Interviewer: What is the target?

Designer: It is an SRPBCC family protein from Streptomyces, possibly just one domain of it. The site combines a helix face with neighbouring strands and loops rich in proline and glycine.

Interviewer: The target sequence is: MRRPGRGSGASPRHPDRTTPPLGPAPSGSPHHRPENELMTTFSKKQQYTASASTVWGLIGDFYSVESWMPGIAGTVADTGRRTRTLTLHDGGRLVERLLDEGKRFHHYRFDDPGPLPVRDFTARITVVEEGPDRSAIEWTGSFEPVPGVLGDEAAAGVGGFYQVCLDRITALLGT

The starting design, an 81-residue minibinder, is: DRAEREEEIMAILNFMFAFMIYLARFARYVIRRIKEARKRGGPEEVERIIEEAIREIREMEERFRKYLEVLEEFLEEEEEQ

Backbone model:
Amino acid sequence: MRRPGRGSGASPRHPDRTTPPLGPAPSGSPHHRPENELMTTFSKKQQYTASASTVWGLIGDFYSVESWMPGIAGTVADTGRRTRTLTLHDGGRLVERLLDEGKRFHHYRFDDPGPLPVRDFTARITVVEEGPDRSAIEWTGSFEPVPGVLGDEAAAGVGGFYQVCLDRITALLGT
Amino acid sequence: DRAEREEEIMAILNFMFAFMIYLARFARYVIRRIKEARKRGGPEEVERIIEEAIREIREMEERFRKYLEVLEEFLEEEEEQ
């Protein structure tokens, strides 16, 4: 019988509240099972009638997201720790850490998933060139749903927000 | 801009959706704890679990209310225009 304590890293409450465990604390060694049996993946792709350089100009600063991430009360950057903290309207926080970056991609994780019902979340957002004034954003990633949440439910939570961000970029380009 | 406002509203609704998933999970967790407590202990443990759950739900309700206040501000801005 699986115990809900495997999701103990997810916290439903901010700011600065005592976080109730969503089950007993994990008691066993991590990684008793192949990691991919627990992983939920997502993949989103949206095309733009703008150059890859133009789209990357909107999203390429990992630490500056307020122009293209709606629904956020603010952001706080800590470049020394390579984190961005998204302050949410309920006072909660989503803390994201940059793991790797290149010409037109960021690879990052959630250090604190805030209200999102995921753990061990990683993602990659890439701007792909498809022509001189055509491009796409490919946004992919993986996570474990917190115990008691279906993978589809958790994916809808993250995916819904990410889709609004992708649509905001379309609106910004159509000015 | 109406389109920008709609995007803000949709993003907020998506965060509220994610939060409602946590609330549902919390409720299932509390139900499981009560069932287990009835098998091991007595009514005092069940009562403590319920009291703790009420406090947590009230904190969750307050966070949810803050999202509603932001949504209401968008409606008020539209009426003033």
């Amino acid at each position: 019988m699986r115990r809900p304590g495997r999701g103990s890293g997810a916290s439903p409450r901010h700011p600065d509240r005592t976080t109730p465990p969503l089950g007993p604390a994990p008691s066993g060694s991590p990684h008793h099972r192949p990691e991919n049996e627990l992983m939920t993946t997502f993949s989103k792709k949206q095309q733009y009638t703008a150059s890859a350089s133009t789209v990357w100009g909107l999203i390429g600063d990992f630490y500056s997201v307020e122009s293209w991430m709606p629904g956020i009360a603010g952001t706080v950057a800590d470049t020394g720790r390579r984190t961005r903290t998204l302050t949410l309207h309920d006072g909660g926080r989503l803390v994201e850490r940059l793991l790797d970056e290149g010409k037109r991609f960021h690879h990052y994780r959630f250090d604190d998933p805030g209200p999102l019902p995921v753990r061990d979340f990683t993602a990659r957002i890439t701007v792909v060139e498809e022509g001189p004034d055509r491009s796409a954003i490919e946004w992919t990633g993986s996570f474990e749903p917190v115990p008691g949440v279906l993978g589809d439910e958790a994916a809808a939570g993250v995916g819904g927000f990410y889709q609004v961000c992708l649509d905001r970029i379309t609106a910004l380009l159509g000015t | 801009d109406r389109a920008e406002r709609e995007e803000e509203i949709m993003a907020i609704l998506n965060f509220m959706f994610a939060f409602m998933i946590y609330l549902a999970r919390f409720a299932r967790y509390v139900i499981r704890r009560i069932k287990e407590a009835r098998k091991r202990g007595g009514p005092e443990e069940v009562e403590r679990i319920i009291e703790e759950a009420i406090r947590e739900i009230r904190e969750m309700e307050e966070r949810f209310r803050k999202y509603l206040e932001v949504l209401e501000e968008f409606l008020e801005e539209e009426e003033e225009q």

How do they meet?

Designer: The binder's first helix runs from target P70 and R168, past F161 and P115, to the loop around P147. Its second helix meets target H89 and D90. None of these binders has been made or assayed, so structures and binding effects alike are predictions.

Interviewer: What happens in the first round, with binder mutations E8N, R25F, E56N and E59D?

Designer: The set is predicted to be deleterious. In the parent, the best design so far, E8 forms a salt bridge with target R168, and R25 hydrogen-bonds to the target P147 backbone. The new side chains are poorly suited to those roles, but the variant has no reliable pose, so the cause is uncertain.

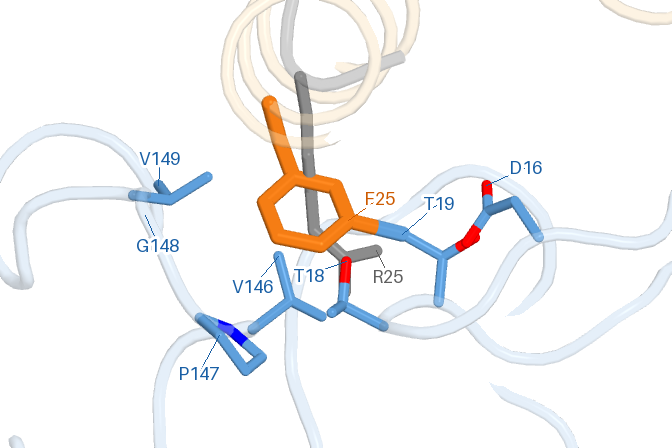
R25F near target V146, P147 and V149, with the old side chain gray, the new one orange and target residues blue. These views use one predicted model apiece and draw its polar contacts as dashes; the text counts only contacts that most of the models share.

Interviewer: And E7D with R25G?

Designer: This pair is predicted to be strongly beneficial and becomes the parent. D7 keeps the salt bridge to target R168, while G25 only grazes the target P147 loop. The binder shifts: E4 replaces E8 in pairing with R168, and M10 reaches target V164. Removing bulk may let the helix settle, though neither mutation is isolated.

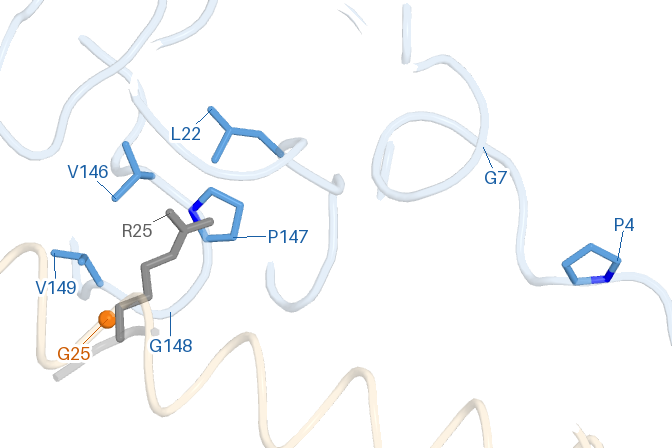
R25G beside target V146, P147, G148 and V149.

Interviewer: What about E8D alone?

Designer: It is predicted to be neutral, so E8 stays. The shorter acid trades packing on target P70 for G71 and keeps the hydrogen bond to the G71 backbone.

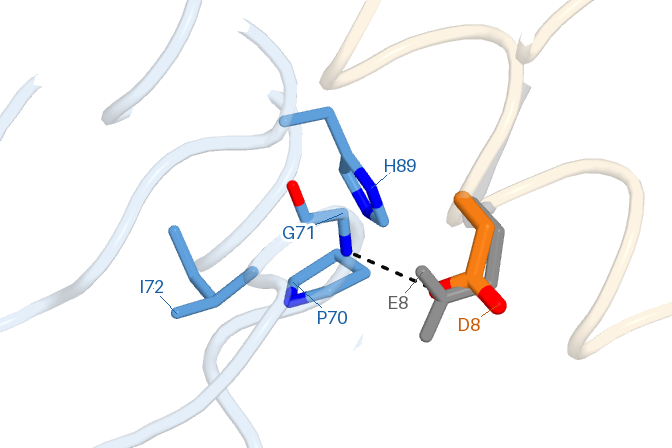
E8D near target P70 and G71.

Interviewer: And E8H with R63H?

Designer: These are also predicted to be neutral, leaving the parent unchanged. H8 still hydrogen-bonds to target G71. In a shifted pose, H63 replaces the salt bridge to target D90 with a hydrogen bond, suggesting that this charge pair is dispensable.

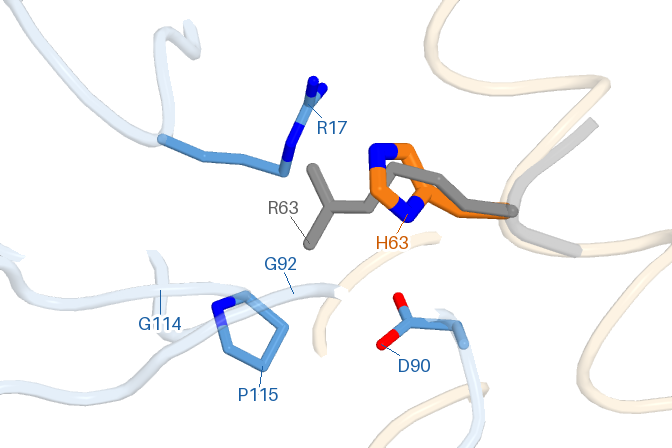
R63H near target D90, G92 and P115.

Interviewer: How do G25A, E45A and Y67Q fare?

Designer: They are predicted to be strongly deleterious and are dropped. A25 presses on target G148, while binder R28 and Y29 lose their packing on that loop, so even a methyl group may crowd it. However, Q67 also loses tyrosine's contact with target H89. Position 45 is off the interface.

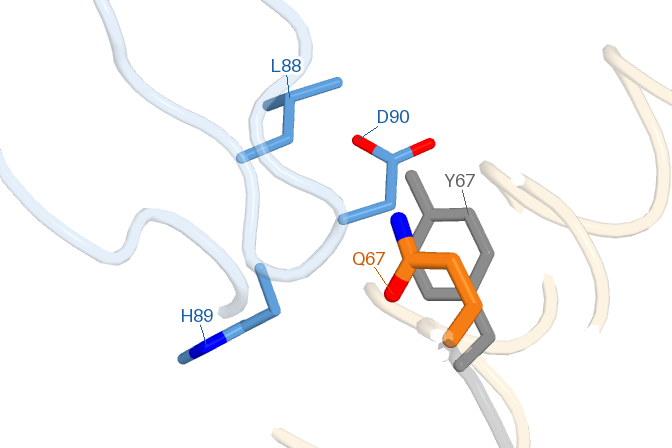
Y67Q beside target L88, H89 and D90.

Interviewer: What of I21H and K66H?

Designer: The pair is predicted to be highly deleterious, so the parent stands. I21 packs on target P117, V149 and E153, whereas H21 retains only E153 as the pose moves. A polar ring probably suits that largely nonpolar patch poorly. H66 adds a hydrogen bond to the target D90 backbone, and its own effect cannot be separated.

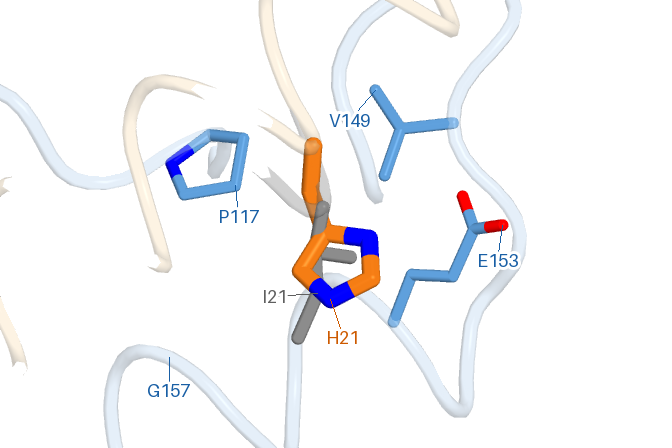
I21H among target P117, V149 and E153.

Interviewer: And F19R?

Designer: It is predicted to be beneficial and is carried forward. Phenylalanine hardly reaches target P115, but arginine packs against it and forms a salt bridge with target D90. The pose adjusts, with binder R63 switching to the D90 backbone. Arginine's long stem and charged tip seem to suit a proline next to an acid.

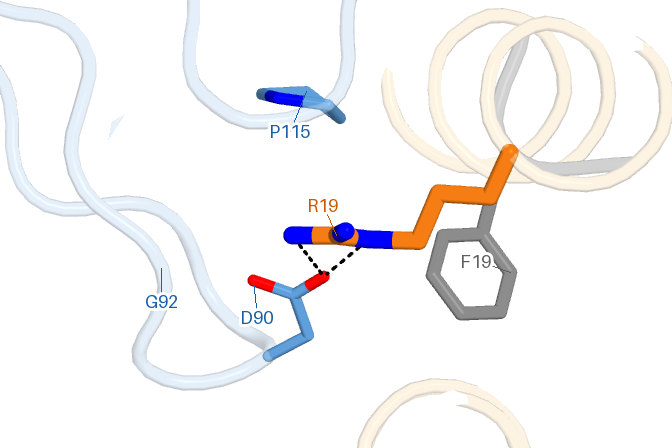
F19R near target D90 and P115.

Interviewer: What do F26M and E44M do?

Designer: They are predicted to be neutral and are left behind. Either residue at 26 just brushes target P147, and 44 has no lasting contact. Binder Y67 loses its packing on target H89 without evident cost.

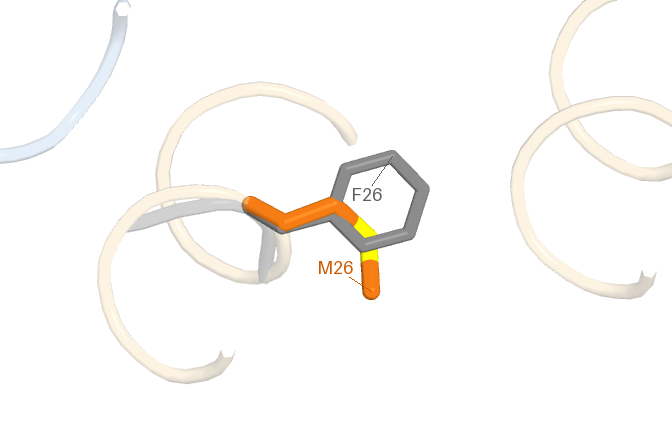
F26M, with no target residue near enough to be drawn.

Interviewer: How about Y22R, R63H and Y67S?

Designer: Together they are predicted to be beneficial, giving a new parent. R22 keeps tyrosine's packing on target P117 and V146 and adds a hydrogen bond to the L116 backbone, a plausible gain since loop carbonyls suit arginine. H63 preserves the backbone bond to target D90, while S67 largely withdraws from H89 and D90. No single mutation can take the credit.

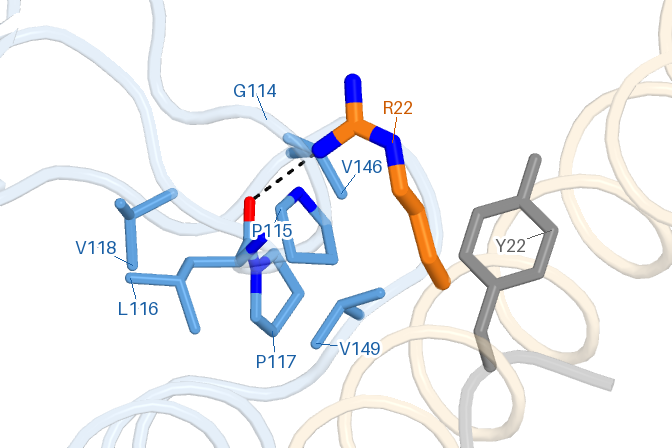
Y22R beside target L116, P117 and V146.

Interviewer: And N14A, F15L, V70A and E78I?

Designer: This group is predicted to be beneficial and is kept. A14 packs on target F161 instead of G160. L15 holds target P115 and F161 but gives up phenylalanine's contacts with I72, L88 and L116. Binder A70 stays on target H89, now joined by binder F74, while I78 makes no steady contact. Smaller side chains may seat the helices better, though that is an inference.

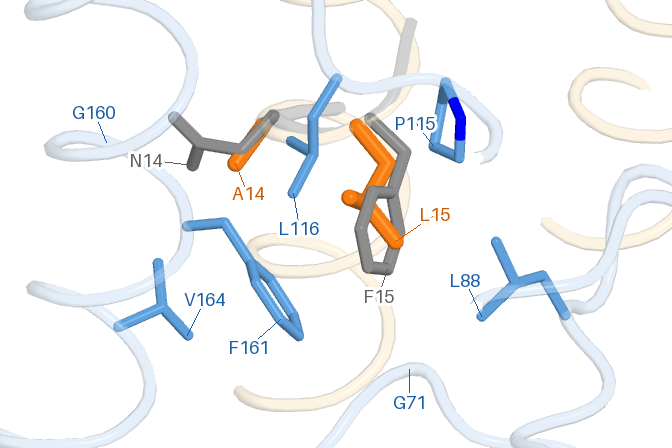
F15L and N14A near target P115, G160 and F161.

Interviewer: What follows from A14Y and S67K?

Designer: They are predicted to be strongly deleterious and are discarded. Y14 spreads over target G160, F161 and V164, and K67 hydrogen-bonds to the D90 backbone. But the binder moves: L15 leaves target P115, A18 leaves target G157, and H63 loses its bond to D90. The added bulk may displace better contacts.

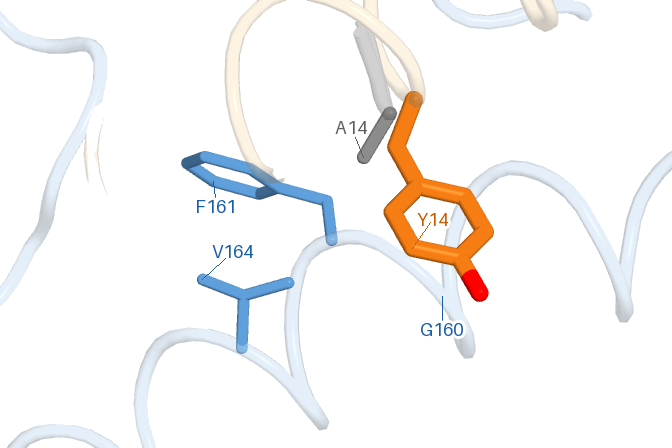
A14Y against target G160, F161 and V164.

Interviewer: And R32T, S67K and A70Y?

Designer: These too are predicted to be strongly deleterious, and the parent remains. Position 32 is away from the target. K67 packs on target D90 and Y70 on target H89, while binder F74 loses H89 and L15 loses target P115. Both sets containing S67K suffer, which casts suspicion on lysine without isolating it.

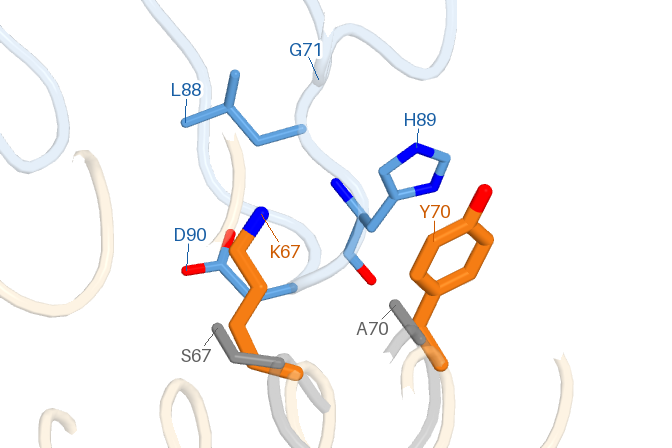
S67K and A70Y beside target H89 and D90.

Interviewer: What does R28K do?

Designer: It is predicted to be neutral, so arginine stays. Lysine keeps the hydrogen bond to the target G148 backbone but loses the packing there and the salt bridge to target E153, which apparently add little.

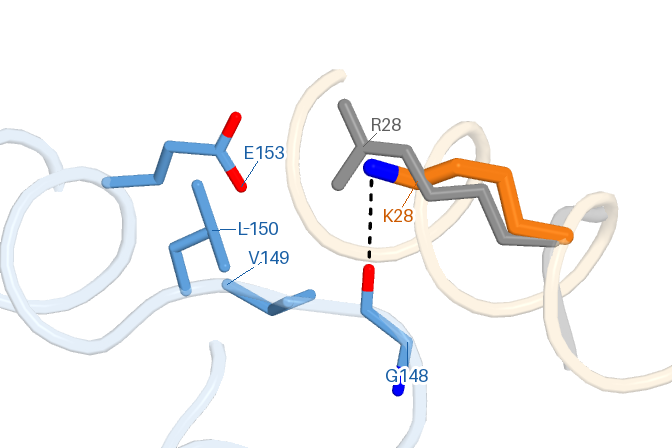
R28K near target G148 and E153.

Interviewer: And R28K with D1S and V30S?

Designer: Again the change is predicted to be neutral and is not kept. K28 behaves as before, and neither serine, like the residue it replaces, makes steady contact with the target.

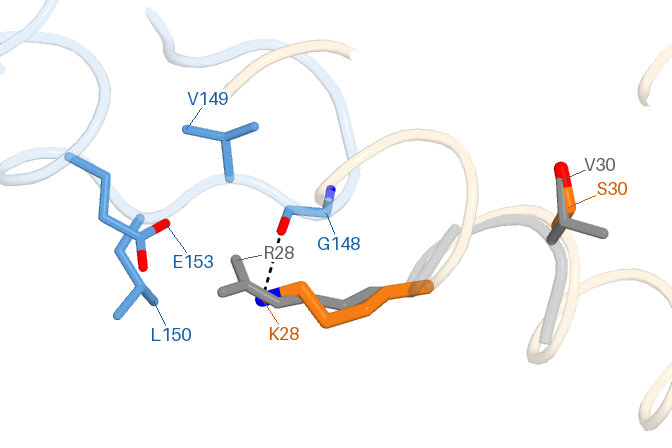
R28K and V30S, with target G148, V149 and E153 drawn.

Interviewer: What about L15Q, R32P and H63V?

Designer: The combination is predicted to be deleterious and is set aside. Q15 leaves target P115 and F161 for L88 and a hydrogen bond to the G71 backbone. V63 cannot hydrogen-bond to target D90 as histidine does, and proline at 32 may disturb the binder's helix. Any of these could contribute.

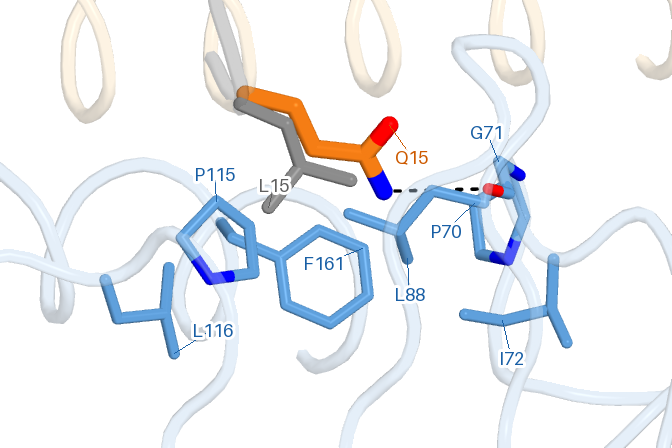
L15Q among target G71, L88, P115 and F161.

Interviewer: And F17I?

Designer: That is predicted to be neutral, so F17 remains. Isoleucine loses the ring's packing on target A156 and G157, and binder L15 swaps target P115 for L88. Neither lost contact looks essential.

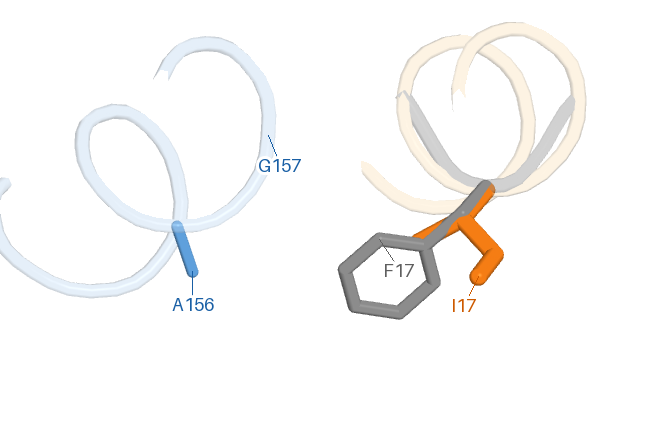
F17I near target A156 and G157.

Interviewer: How do A18L, V46L and F74Y turn out?

Designer: They are predicted to be strongly deleterious and are rejected. A18 fits against target L116 and G157. Leucine also reaches P117 and V158, but binder L15, F17 and A70 each lose a contact, suggesting that it acts as a wedge. Y74 also loses phenylalanine's contact with target H89, while 46 stays off the interface.

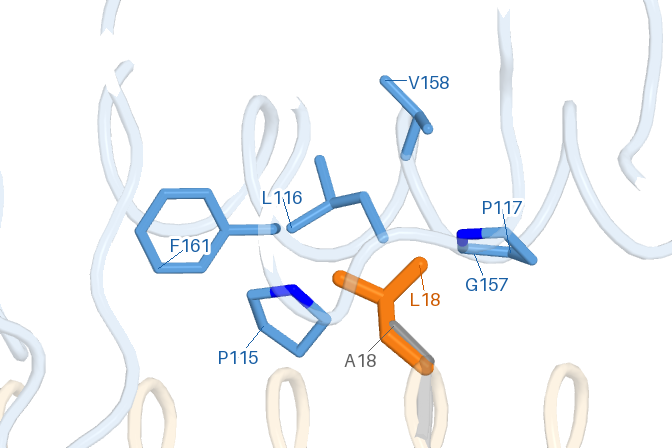
A18L among target L116, P117, G157 and V158.

Interviewer: Which design comes out best?

Designer: The one from round ten, predicted to bind far better than the start. It carries E7D, N14A, F15L, F19R, Y22R, R25G, R63H, Y67S, V70A and E78I.

Its sequence is: DRAEREDEIMAILALMFARMIRLAGFARYVIRRIKEARKRGGPEEVERIIEEAIREIREMEEHFRKSLEALEEFLEEIEEQ

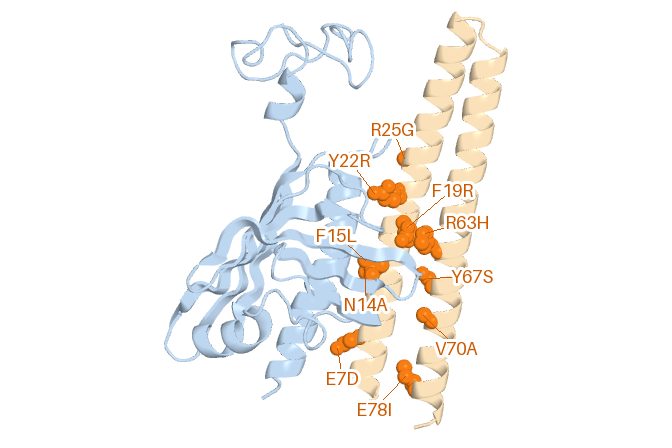
The final complex, with the target pale blue, the binder pale orange and side chains that differ from the start as orange spheres.

Interviewer: So what does this target want from a binder?

Designer: The predictions favor a close-fitting first helix. That means alanine at binder positions 14 and 18 against the target helix, glycine at 25 by the target P147 loop, leucine at 15 against target F161, and isoleucine at 21 against target P117 and V149.

Around that core, they favor acids at binder 4 and 7 for target R168, arginine at 19 for D90, and arginine at 22 for the L116 backbone. On the second helix, they favor a hydrogen-bonding residue at 63, small residues at 67 and 70, and phenylalanine at 74, all facing target H89 or D90. Binder positions 8, 17 and 28 tolerate some change.

The predictions argue against added bulk at 14, 18, 25 and 70, lysine at 67, and polar residues at 15 and 21. Most of this evidence comes from grouped mutations, and only F19R shows a predicted gain on its own.